A binder for this site on the U6 snRNA-associated Sm-like protein LSm5, from Asteraceae, faces a mixed chemical problem. Greasy side chains lie beside polar backbone groups and charged residues, and covering the former can cost the latter their contact with water.

Target sequence: MAHNPSQLLPSELIDRCIGSKIWVIMKGDKELVGTLKGFDVYVNMVLEDVTEYEITPEGRRITKLDQILLNGNNIAILVPGGSPDPE

Starting minibinder, 92 residues: MFEKALRKFMKKYKLKINENGEIIYQGEDLPIAVVIQLRAILKFPETKEELEEKIKILERILKRLKKRGDKKLYEIFKEFKEIYKEKLKELQ

Predicted structure:
Amino acid sequence: MAHNPSQLLPSELIDRCIGSKIWVIMKGDKELVGTLKGFDVYVNMVLEDVTEYEITPEGRRITKLDQILLNGNNIAILVPGGSPDPE
Amino acid sequence: MFEKALRKFMKKYKLKINENGEIIYQGEDLPIAVVIQLRAILKFPETKEELEEKIKILERILKRLKKRGDKKLYEIFKEFKEIYKEKLKELQ
């Protein structure tokens, strides 16, 4: 059962005013690029202007999202800058 | 051996953990994503399968960082790979 991320408010996160793009590699076949707006000691993260990349048998799926809340437990690796599509 | 590898990493990059579990950066600027990644390593217990997946991902990232010529990030992520390898050994 997937957790419902809409139950966490952005204001409940520690605002560190990062403002830089990060490439987030999720567990599974999803990757994201977004602007880090905040995170907390439990590694819950708010990203804005997000591009989501998913590799499916039919090809790469790209989805645009305005703002998302990520649970740190679902993140495999965080990469400063870059993207799955660096060229 | 995981604890030793982690302490070596934190000493090299002049990082400390305060009483609230927050990482205090006292050295050269590190990208915040690196600090967050380290916090995740400390925070979350991981299964053998999860660690193996993360090591594979790090190998892919290392190839990209080497191709881009980003020597500083390459070295940092190489050390993350070693920390995860030591963590994996302690589960076996």
């Amino acid at each position: 059962m997937a957790h419902n991320p809409s139950q966490l408010l952005p204001s409940e996160l520690i605002d560190r005013c990062i403002g830089s793009k990060i490439w987030v590699i999720m567990k599974g076949d999803k990757e994201l690029v977004g602007t880090l707006k905040g995170f907390d000691v439990y590694v819950n993260m708010v990203l804005e202007d997000v591009t989501e990349y998913e590799i499916t048998p039919e090809g790469r799926r790209i989805t645009k999202l305005d703002q998302i809340l990520l649970n740190g437990n679902n993140i495999a690796i965080l990469v400063p800058g870059g993207s799955p599509d660096p060229e | 051996m995981f604890e030793k590898a982690l302490r070596k990493f934190m000493k090299k990059y002049k990082l400390k953990i305060n009483e609230n579990g927050e990482i205090i950066y006292q050295g050269e600027d590190l990208p915040i994503a690196v600090v967050i990644q380290l916090r995740a390593i400390l925070k979350f217990p991981e299964t053998k399968e999860e660690l193996e997946e993360k090591i594979k991902i790090l190998e892919r990232i290392l190839k990209r960082l080497k191709k881009r010529g980003d020597k500083k990030l390459y070295e940092i992520f190489k050390e993350f790979k070693e920390i995860y390898k030591e963590k994996l050994k302690e589960l076996q």

All structures and binding effects here are computed rather than measured, so experiments could tell a different story. Each mutant is made from the working design, the best so far, and compared with it.

## Mutant 1: Spread across helices

Q: What does Arg39Lys+Ile57Phe+Lys67Ala+Leu73Ile do?

A: Predicted affinity is far lower, and the binder has no reliable placement. Originally, Arg39 rests on target Phe39 and Val43, Ile57 on target Ile25 and Ile77, and Leu73 on target Pro80. A ring at 57 may crowd its neighbors, but no edit is isolated.

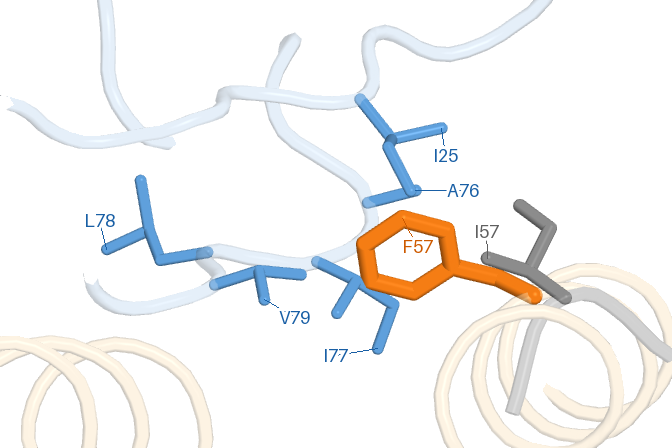
Ile57Phe is overlaid on the earlier pose near target Ile25 and Ile77, with the old side chain gray, the new one orange and target residues blue. Throughout, dashed lines are the polar contacts of just the one model drawn; the description keeps to bonds found in a majority of the models.

## Mutant 2: Moving a lysine

Q: How does Lys54Phe+Ile57Lys+Ile76Leu fare?

A: Computed binding goes down. In helix 3, Phe54 keeps the contact with target Ala76, while Lys57 leaves target Ile77 and hydrogen-bonds to the target's Gly28 backbone. The binder shifts, and its Ile32 and Ile36 lose target Phe39. A charge at 57 probably suits this greasy patch poorly.

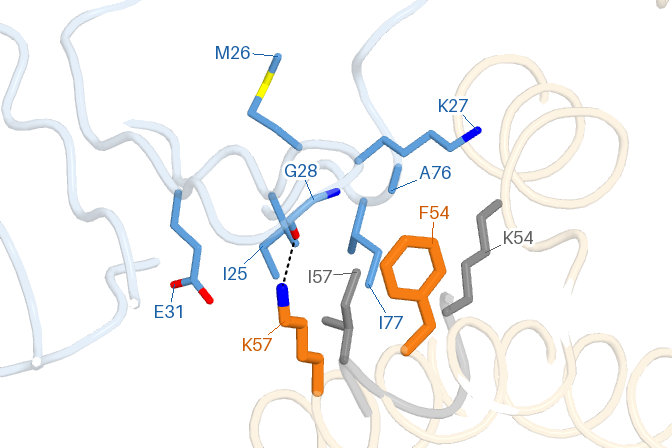
Ile57Lys+Lys54Phe appears beside target Ile25, Gly28, Ala76 and Ile77.

## Mutant 3: Rearranging charges

Q: What follows from Gln37Arg+Lys54Arg+Arg60Glu?

A: It is a much poorer predicted binder, with no dependable pose. Gln37 had hydrogen-bonded to the backbone of target Ala76 and Leu78, and Arg60 had formed a salt bridge with target Glu31. Disrupted backbone bonding and repulsion between glutamates are both plausible causes.

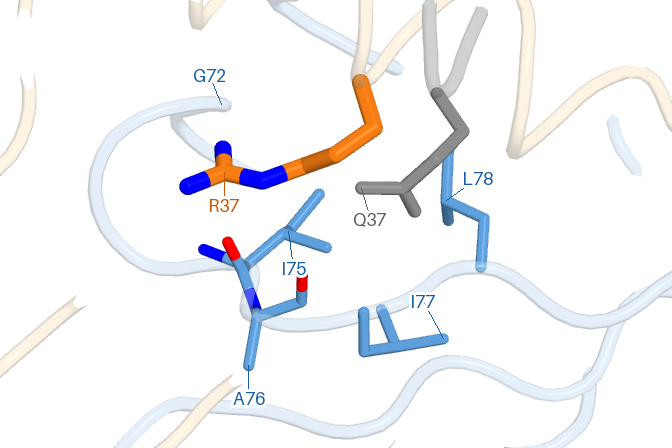
Gln37Arg is overlaid on the earlier pose beside target Ala76, Ile77 and Leu78.

## Mutant 4: Positions 29, 40 and 68

Q: What about Asp29Asn+Ala40Leu+Arg68Lys?

A: Predicted affinity is higher, and this becomes the working design. In helix 2, Ala40 only grazed target Val43, whereas Leu40 nestles among target Val43, Gly72, Ile75 and Leu78. Filling this nonpolar hollow is a likely explanation, since neither Asn29 nor Lys68 makes steady contact, though the edits are not tested separately. Gln37 loses its bond to target Ala76.

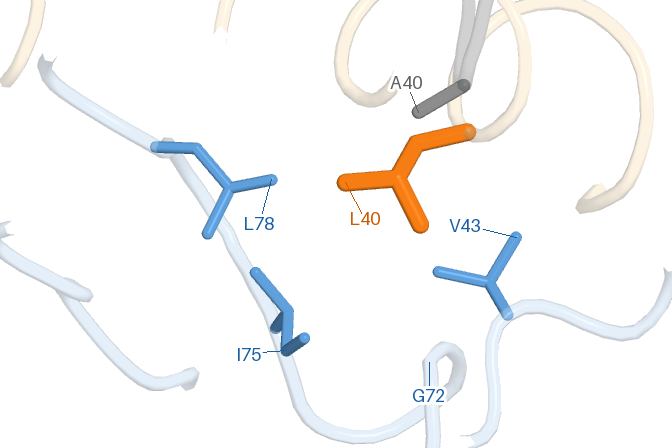
Ala40Leu is shown with target Val43, Gly72, Ile75 and Leu78.

## Mutant 5: A charge in strand 2

Q: Does Glu22Arg change anything?

A: The edit is expected to hurt. Glu22 lies against target Ser6 and Val41, but Arg22 gives these up and merely brushes target Arg16 and Cys17. Approaching another arginine may add an electrostatic cost.

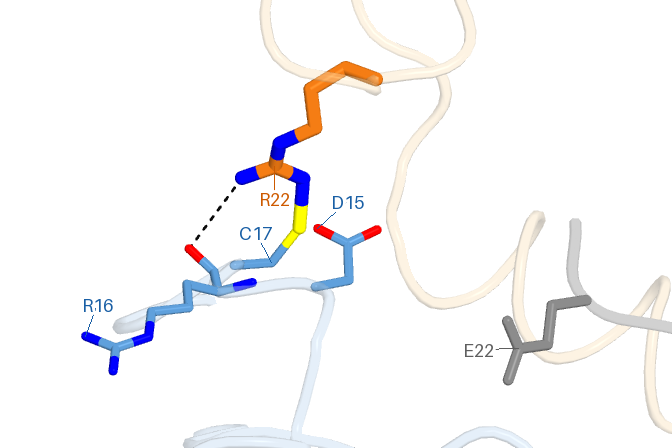
Glu22Arg appears near target Asp15, Arg16 and Cys17, with the old binder overlaid on the new pose.

## Mutant 6: Amide to thioether

Q: What happens with Gln37Met?

A: Computed binding goes down sharply, and no convincing complex emerges. Gln37 touches target Ile77 and hydrogen-bonds to the target's Leu78 backbone. Methionine is similar in length but lacks the amide, so this lone edit suggests that satisfying the target's backbone matters greatly.

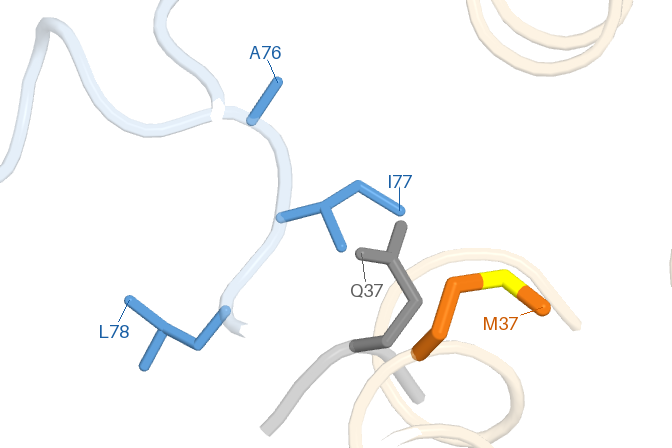
Gln37Met is shown beside target Ala76, Ile77 and Leu78.

## Mutant 7: An isomer in helix 2

Q: How does Ile36Leu compare?

A: It is a better predicted binder, and Leu36 is carried forward. The side chain keeps target Phe39 and Leu78 while trading target Met45 for Val43. Elsewhere, binder Glu53 gains a hydrogen bond to the target's Gly28 backbone, and Leu40 loses target Gly72. Leucine branches farther from the backbone, which may suit both the helix and this surface.

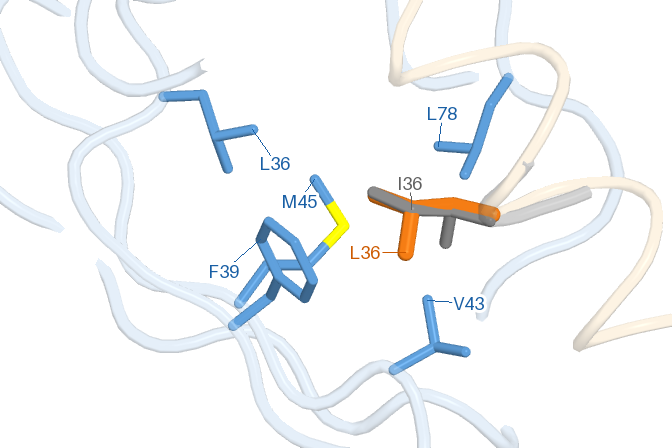
Ile36Leu sits among target Phe39, Val43, Met45 and Leu78.

## Mutant 8: Size and charge

Q: What comes of Leu40Val+Glu50Arg+Lys54Gly+Tyr84Phe?

A: Predicted affinity is much lower, and the pose becomes uncertain. Arg50 replaces the salt-bridge partner of target Lys27 with a like charge. Gly54 removes a side chain from target Ala76 and Ile77 and may loosen helix 3. Val40 has less reach than leucine, though size alone seems insufficient, as the starting design docks with alanine there.

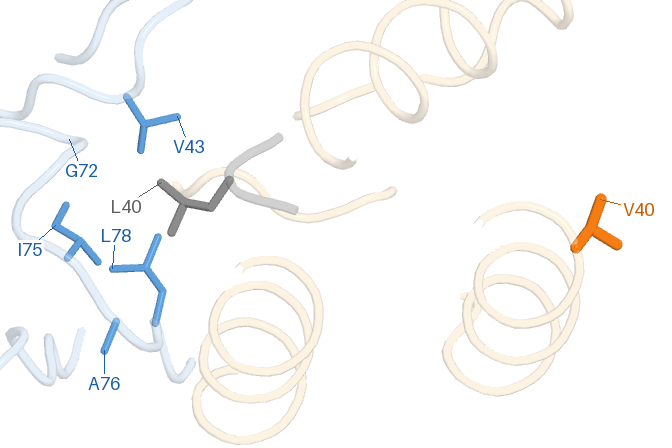
Leu40Val is overlaid on the earlier pose near target Val43, Ile75 and Leu78.

## Mutant 9: Hydroxyls and shorter chains

Q: Where does Ile32Ala+Phe44Tyr+Glu50Asp+Tyr84Phe lead?

A: Computed binding goes up, and all these edits join the working design. Loop residue Tyr44 keeps the ring's contacts with target Tyr42, Gly72 and Asn73, adding a hydrogen bond to the Tyr42 backbone. Asp50 preserves the salt bridge to target Lys27, and Phe84 remains marginal.

Ala32 retains target Cys17 but releases target Leu36 and Phe39. Meanwhile, binder Tyr25 pairs backbone to backbone with target Leu8, and Val35 meets target Leu13. The smaller residue at 32 may let the target's N-terminal segment settle closer, but the credit belongs to the set.

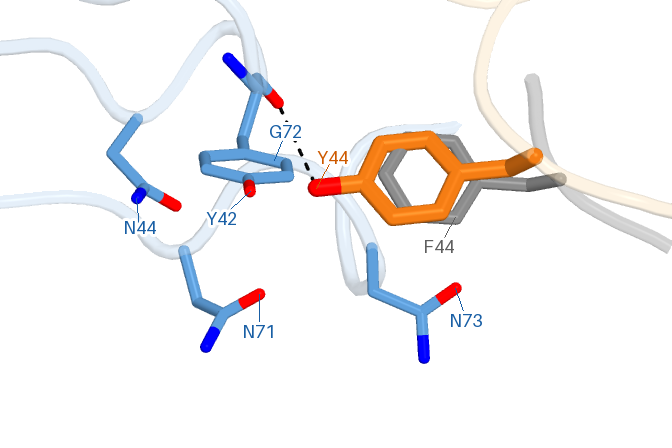
Phe44Tyr is shown with target Tyr42, Gly72 and Asn73.

## Mutant 10: An isomer in helix 3

Q: What is the effect of Ile61Leu?

A: This is a poorer predicted binder. Leu61 still touches target Trp23 and Val79 but loses target Ile25. The salt bridge from Arg60 to target Glu31 also goes, as does Tyr25's backbone pairing. Shape seems to matter here beyond simple greasiness.

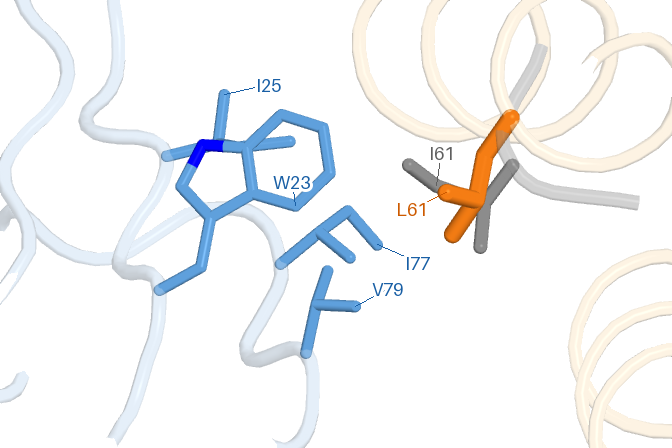
Ile61Leu appears beside target Trp23, Ile25 and Val79.

## Mutant 11: A hydroxyl in helix 4

Q: What does Phe77Tyr do?

A: Predicted affinity is about the same, so Phe77 stays. Tyrosine keeps target Pro80, exchanges target Val79 for Leu78, and hydrogen-bonds to that leucine's backbone. The new bond may only repay the cost of taking a hydroxyl out of water.

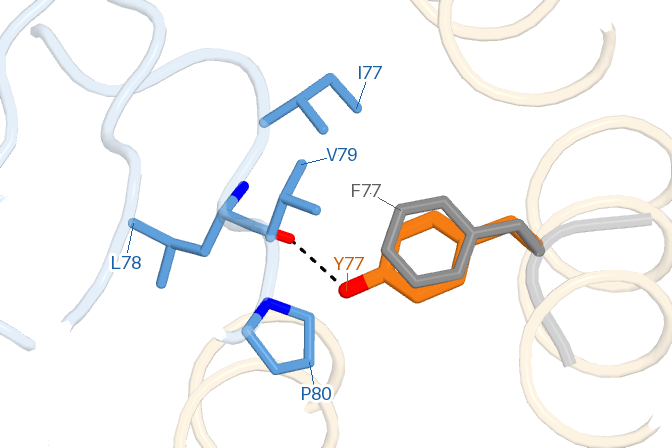
Phe77Tyr is shown with target Leu78, Val79 and Pro80.

## Mutant 12: Changing polarity

Q: How does Pro31Val+Leu36Asn+Leu40Glu+Lys54Ala turn out?

A: The combination is expected to hurt badly, and it yields no trustworthy pose. Leu36 and Leu40 had together covered target Phe39, Val43, Ile75 and Leu78. Burying an amide and a carboxylate there is probably costly. The other edits also disturb contacts with target Pro80, Ala76 and Ile77.

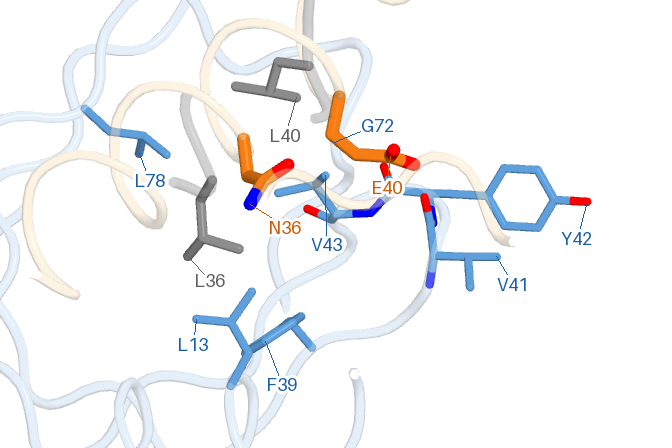
Leu36Asn+Leu40Glu is overlaid on the earlier pose near target Phe39, Val43 and Leu78.

## Mutant 13: Glycine and proline

Q: What about Ala33Gly+Leu36Val+Leu40Pro+Ile57Lys?

A: Computed binding goes far down, leaving the binder's position unresolved. Ala33 had fitted against target Leu78, Val79 and Pro80, on the same helix face as Leu36 and Leu40. Flexible glycine and proline, which lacks a backbone NH, may destabilize that helix, while Lys57 brings charge to a nonpolar patch.

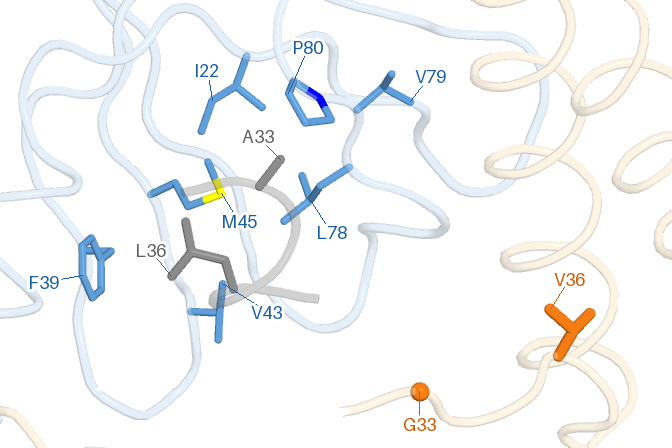
Leu36Val+Ala33Gly is overlaid on the earlier pose near target Phe39, Val43, Leu78 and Pro80.

## Mutant 14: A loop and helix 3

Q: What results from Asn29Gly+Asp50Arg+Ile57Ala+Ile61Val?

A: Predicted affinity is lower. Gly29 drops the hydrogen bond that Asn29 now makes to target Arg16. Arg50 bonds to target Asn73 but puts positive charge beside target Lys27, where a salt bridge stood. Ala57 loses target Ile77, and Val61 loses target Ile25. Any of these could contribute.

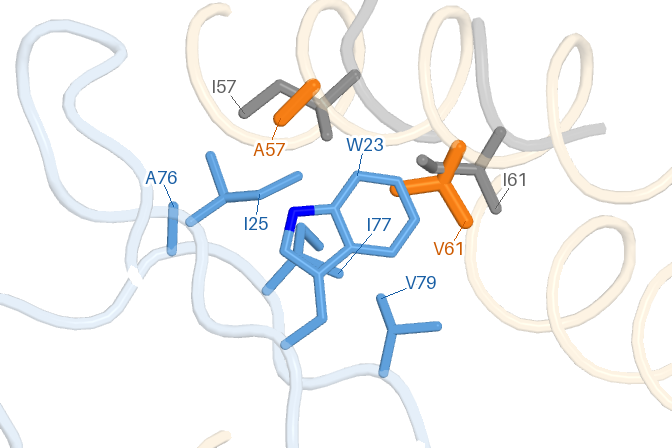
Ile61Val+Ile57Ala appears with target Trp23, Ile25, Ile77 and Val79.

## Mutant 15: A ring at 36

Q: How does Leu36Phe fare?

A: It is expected to hurt. The ring keeps target Phe39 and Val43 and reaches others, including target Ile14, Cys17 and Met45. However, Tyr25 loses target Leu8, and Val35 loses target Leu13. Local bulk may be prying apart a neighboring stretch of the interface.

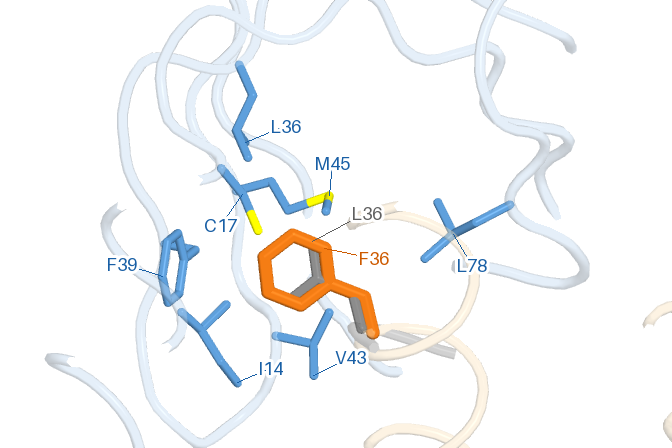
Leu36Phe sits among target Ile14, Cys17, Phe39, Val43 and Met45.

## Mutant 16: Arginines and an isomer

Q: What happens with Gln26Arg+Leu40Ile+Lys68Arg?

A: The result is a far poorer predicted binder. Arg26 leaves target Gln7, and adjacent Tyr25 loses target Leu8. Ile40 keeps most of leucine's neighbors but misses target Gly72, while Arg68 only skims the surface. These modest changes do not fully explain so large a drop.

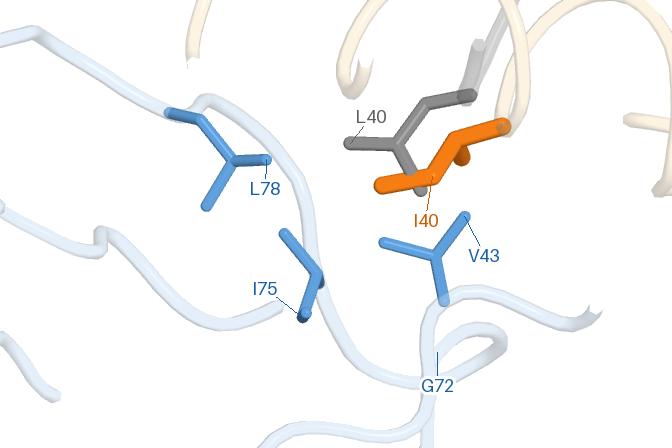
Leu40Ile is shown with target Val43, Gly72, Ile75 and Leu78.

## Mutant 17: A ring at 43

Q: Does Lys43Phe make a difference?

A: Computed binding is essentially unchanged, and Lys43 remains. Either side chain leans on target Tyr42, suggesting that lysine's hydrocarbon stem serves as well as a ring. A new hydrogen bond from Tyr44 to the target's Asn73 backbone brings no clear benefit.

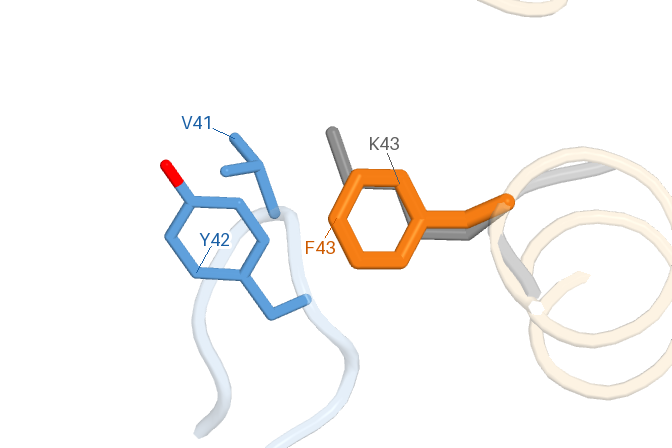
Lys43Phe appears beside target Val41 and Tyr42.

## Mutant 18: Alanine at 57

Q: What does Ile57Ala do alone?

A: Predicted affinity is lower. Alanine still touches target Ile25 but no longer reaches target Ile77. Binder Ile61 picks up that contact, apparently without making up for the missing nonpolar bulk.

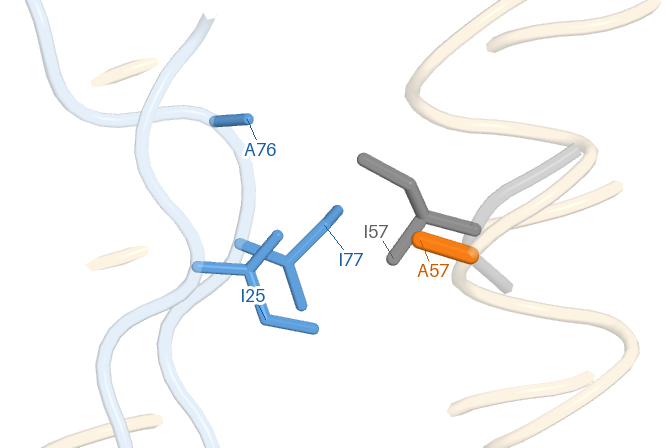
Ile57Ala is shown with target Ile25, Ala76 and Ile77.

## Mutant 19: Along helix 2

Q: How does Ala33Pro+Arg39Tyr+Leu40Met compare?

A: Computed binding goes down steeply. Pro33 gains target Ile22 but loses target Leu78 and Val79, and Met40 misses target Gly72. Tyr39 adds a hydrogen bond to the target's Val41 backbone, yet Tyr25's pairing disappears, along with Gln37's bond to target Ala76, which the working design had regained. Helix 2 may be sitting differently, though no single edit can be blamed.

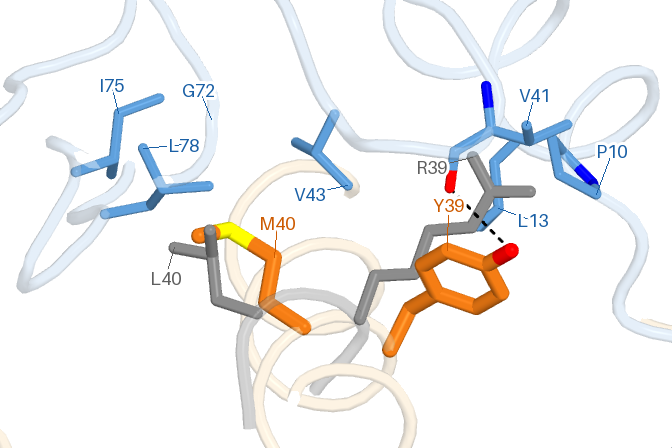
Leu40Met+Arg39Tyr appears near target Val41, Val43, Gly72 and Leu78.

## What the predictions favor

The best design is mutant 9, a far better predicted binder than the start. It carries Asp29Asn+Ile32Ala+Ile36Leu+Ala40Leu+Phe44Tyr+Glu50Asp+Arg68Lys+Tyr84Phe.

Final sequence: MFEKALRKFMKKYKLKINENGEIIYQGENLPAAVVLQLRLILKYPETKEDLEEKIKILERILKRLKKKGDKKLYEIFKEFKEIFKEKLKELQ

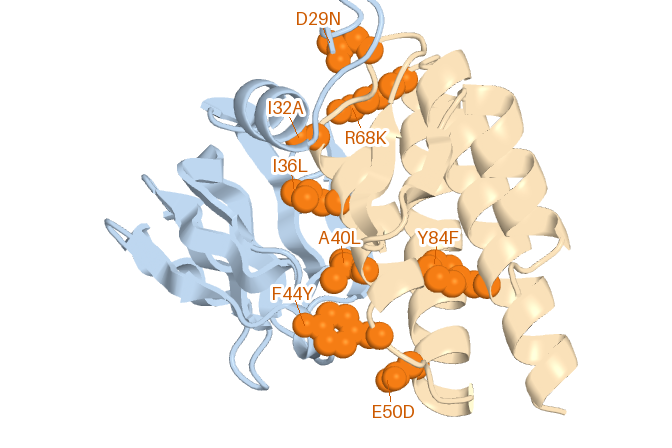
The final complex has the target in pale blue and the binder in pale orange, with side chains that differ from the start as orange spheres.

The predictions favor a closely fitted nonpolar face on helix 2, with leucine at binder positions 36 and 40 covering target Phe39, Val43, Ile75 and Leu78. Between them, they favor Gln37, whose amide bonds to the target's strand backbone. On helix 3, isoleucine is preferred at 57 and 61, over target Trp23, Ile25, Ile77 and Val79. Single edits support the choices at 36, 37, 57 and 61, while the case for Leu40 rests on combinations.

Around this core, the favored design pairs an acid at 50 with target Lys27 and Arg60 with target Glu31, and its Tyr25 and Tyr44 hydrogen-bond to the target's backbone. Binder position 43 accepts lysine or phenylalanine, and 77 accepts phenylalanine or tyrosine.

The predictions argue against removing the amide at 37, shrinking 57, or placing arginine at 22 or a phenyl ring at 36. Combined edits also caution against charges in the greasy core, reversed salt bridges, and glycine or proline in the contact helices. Extra contacts at one position are not expected to be enough if they displace those nearby.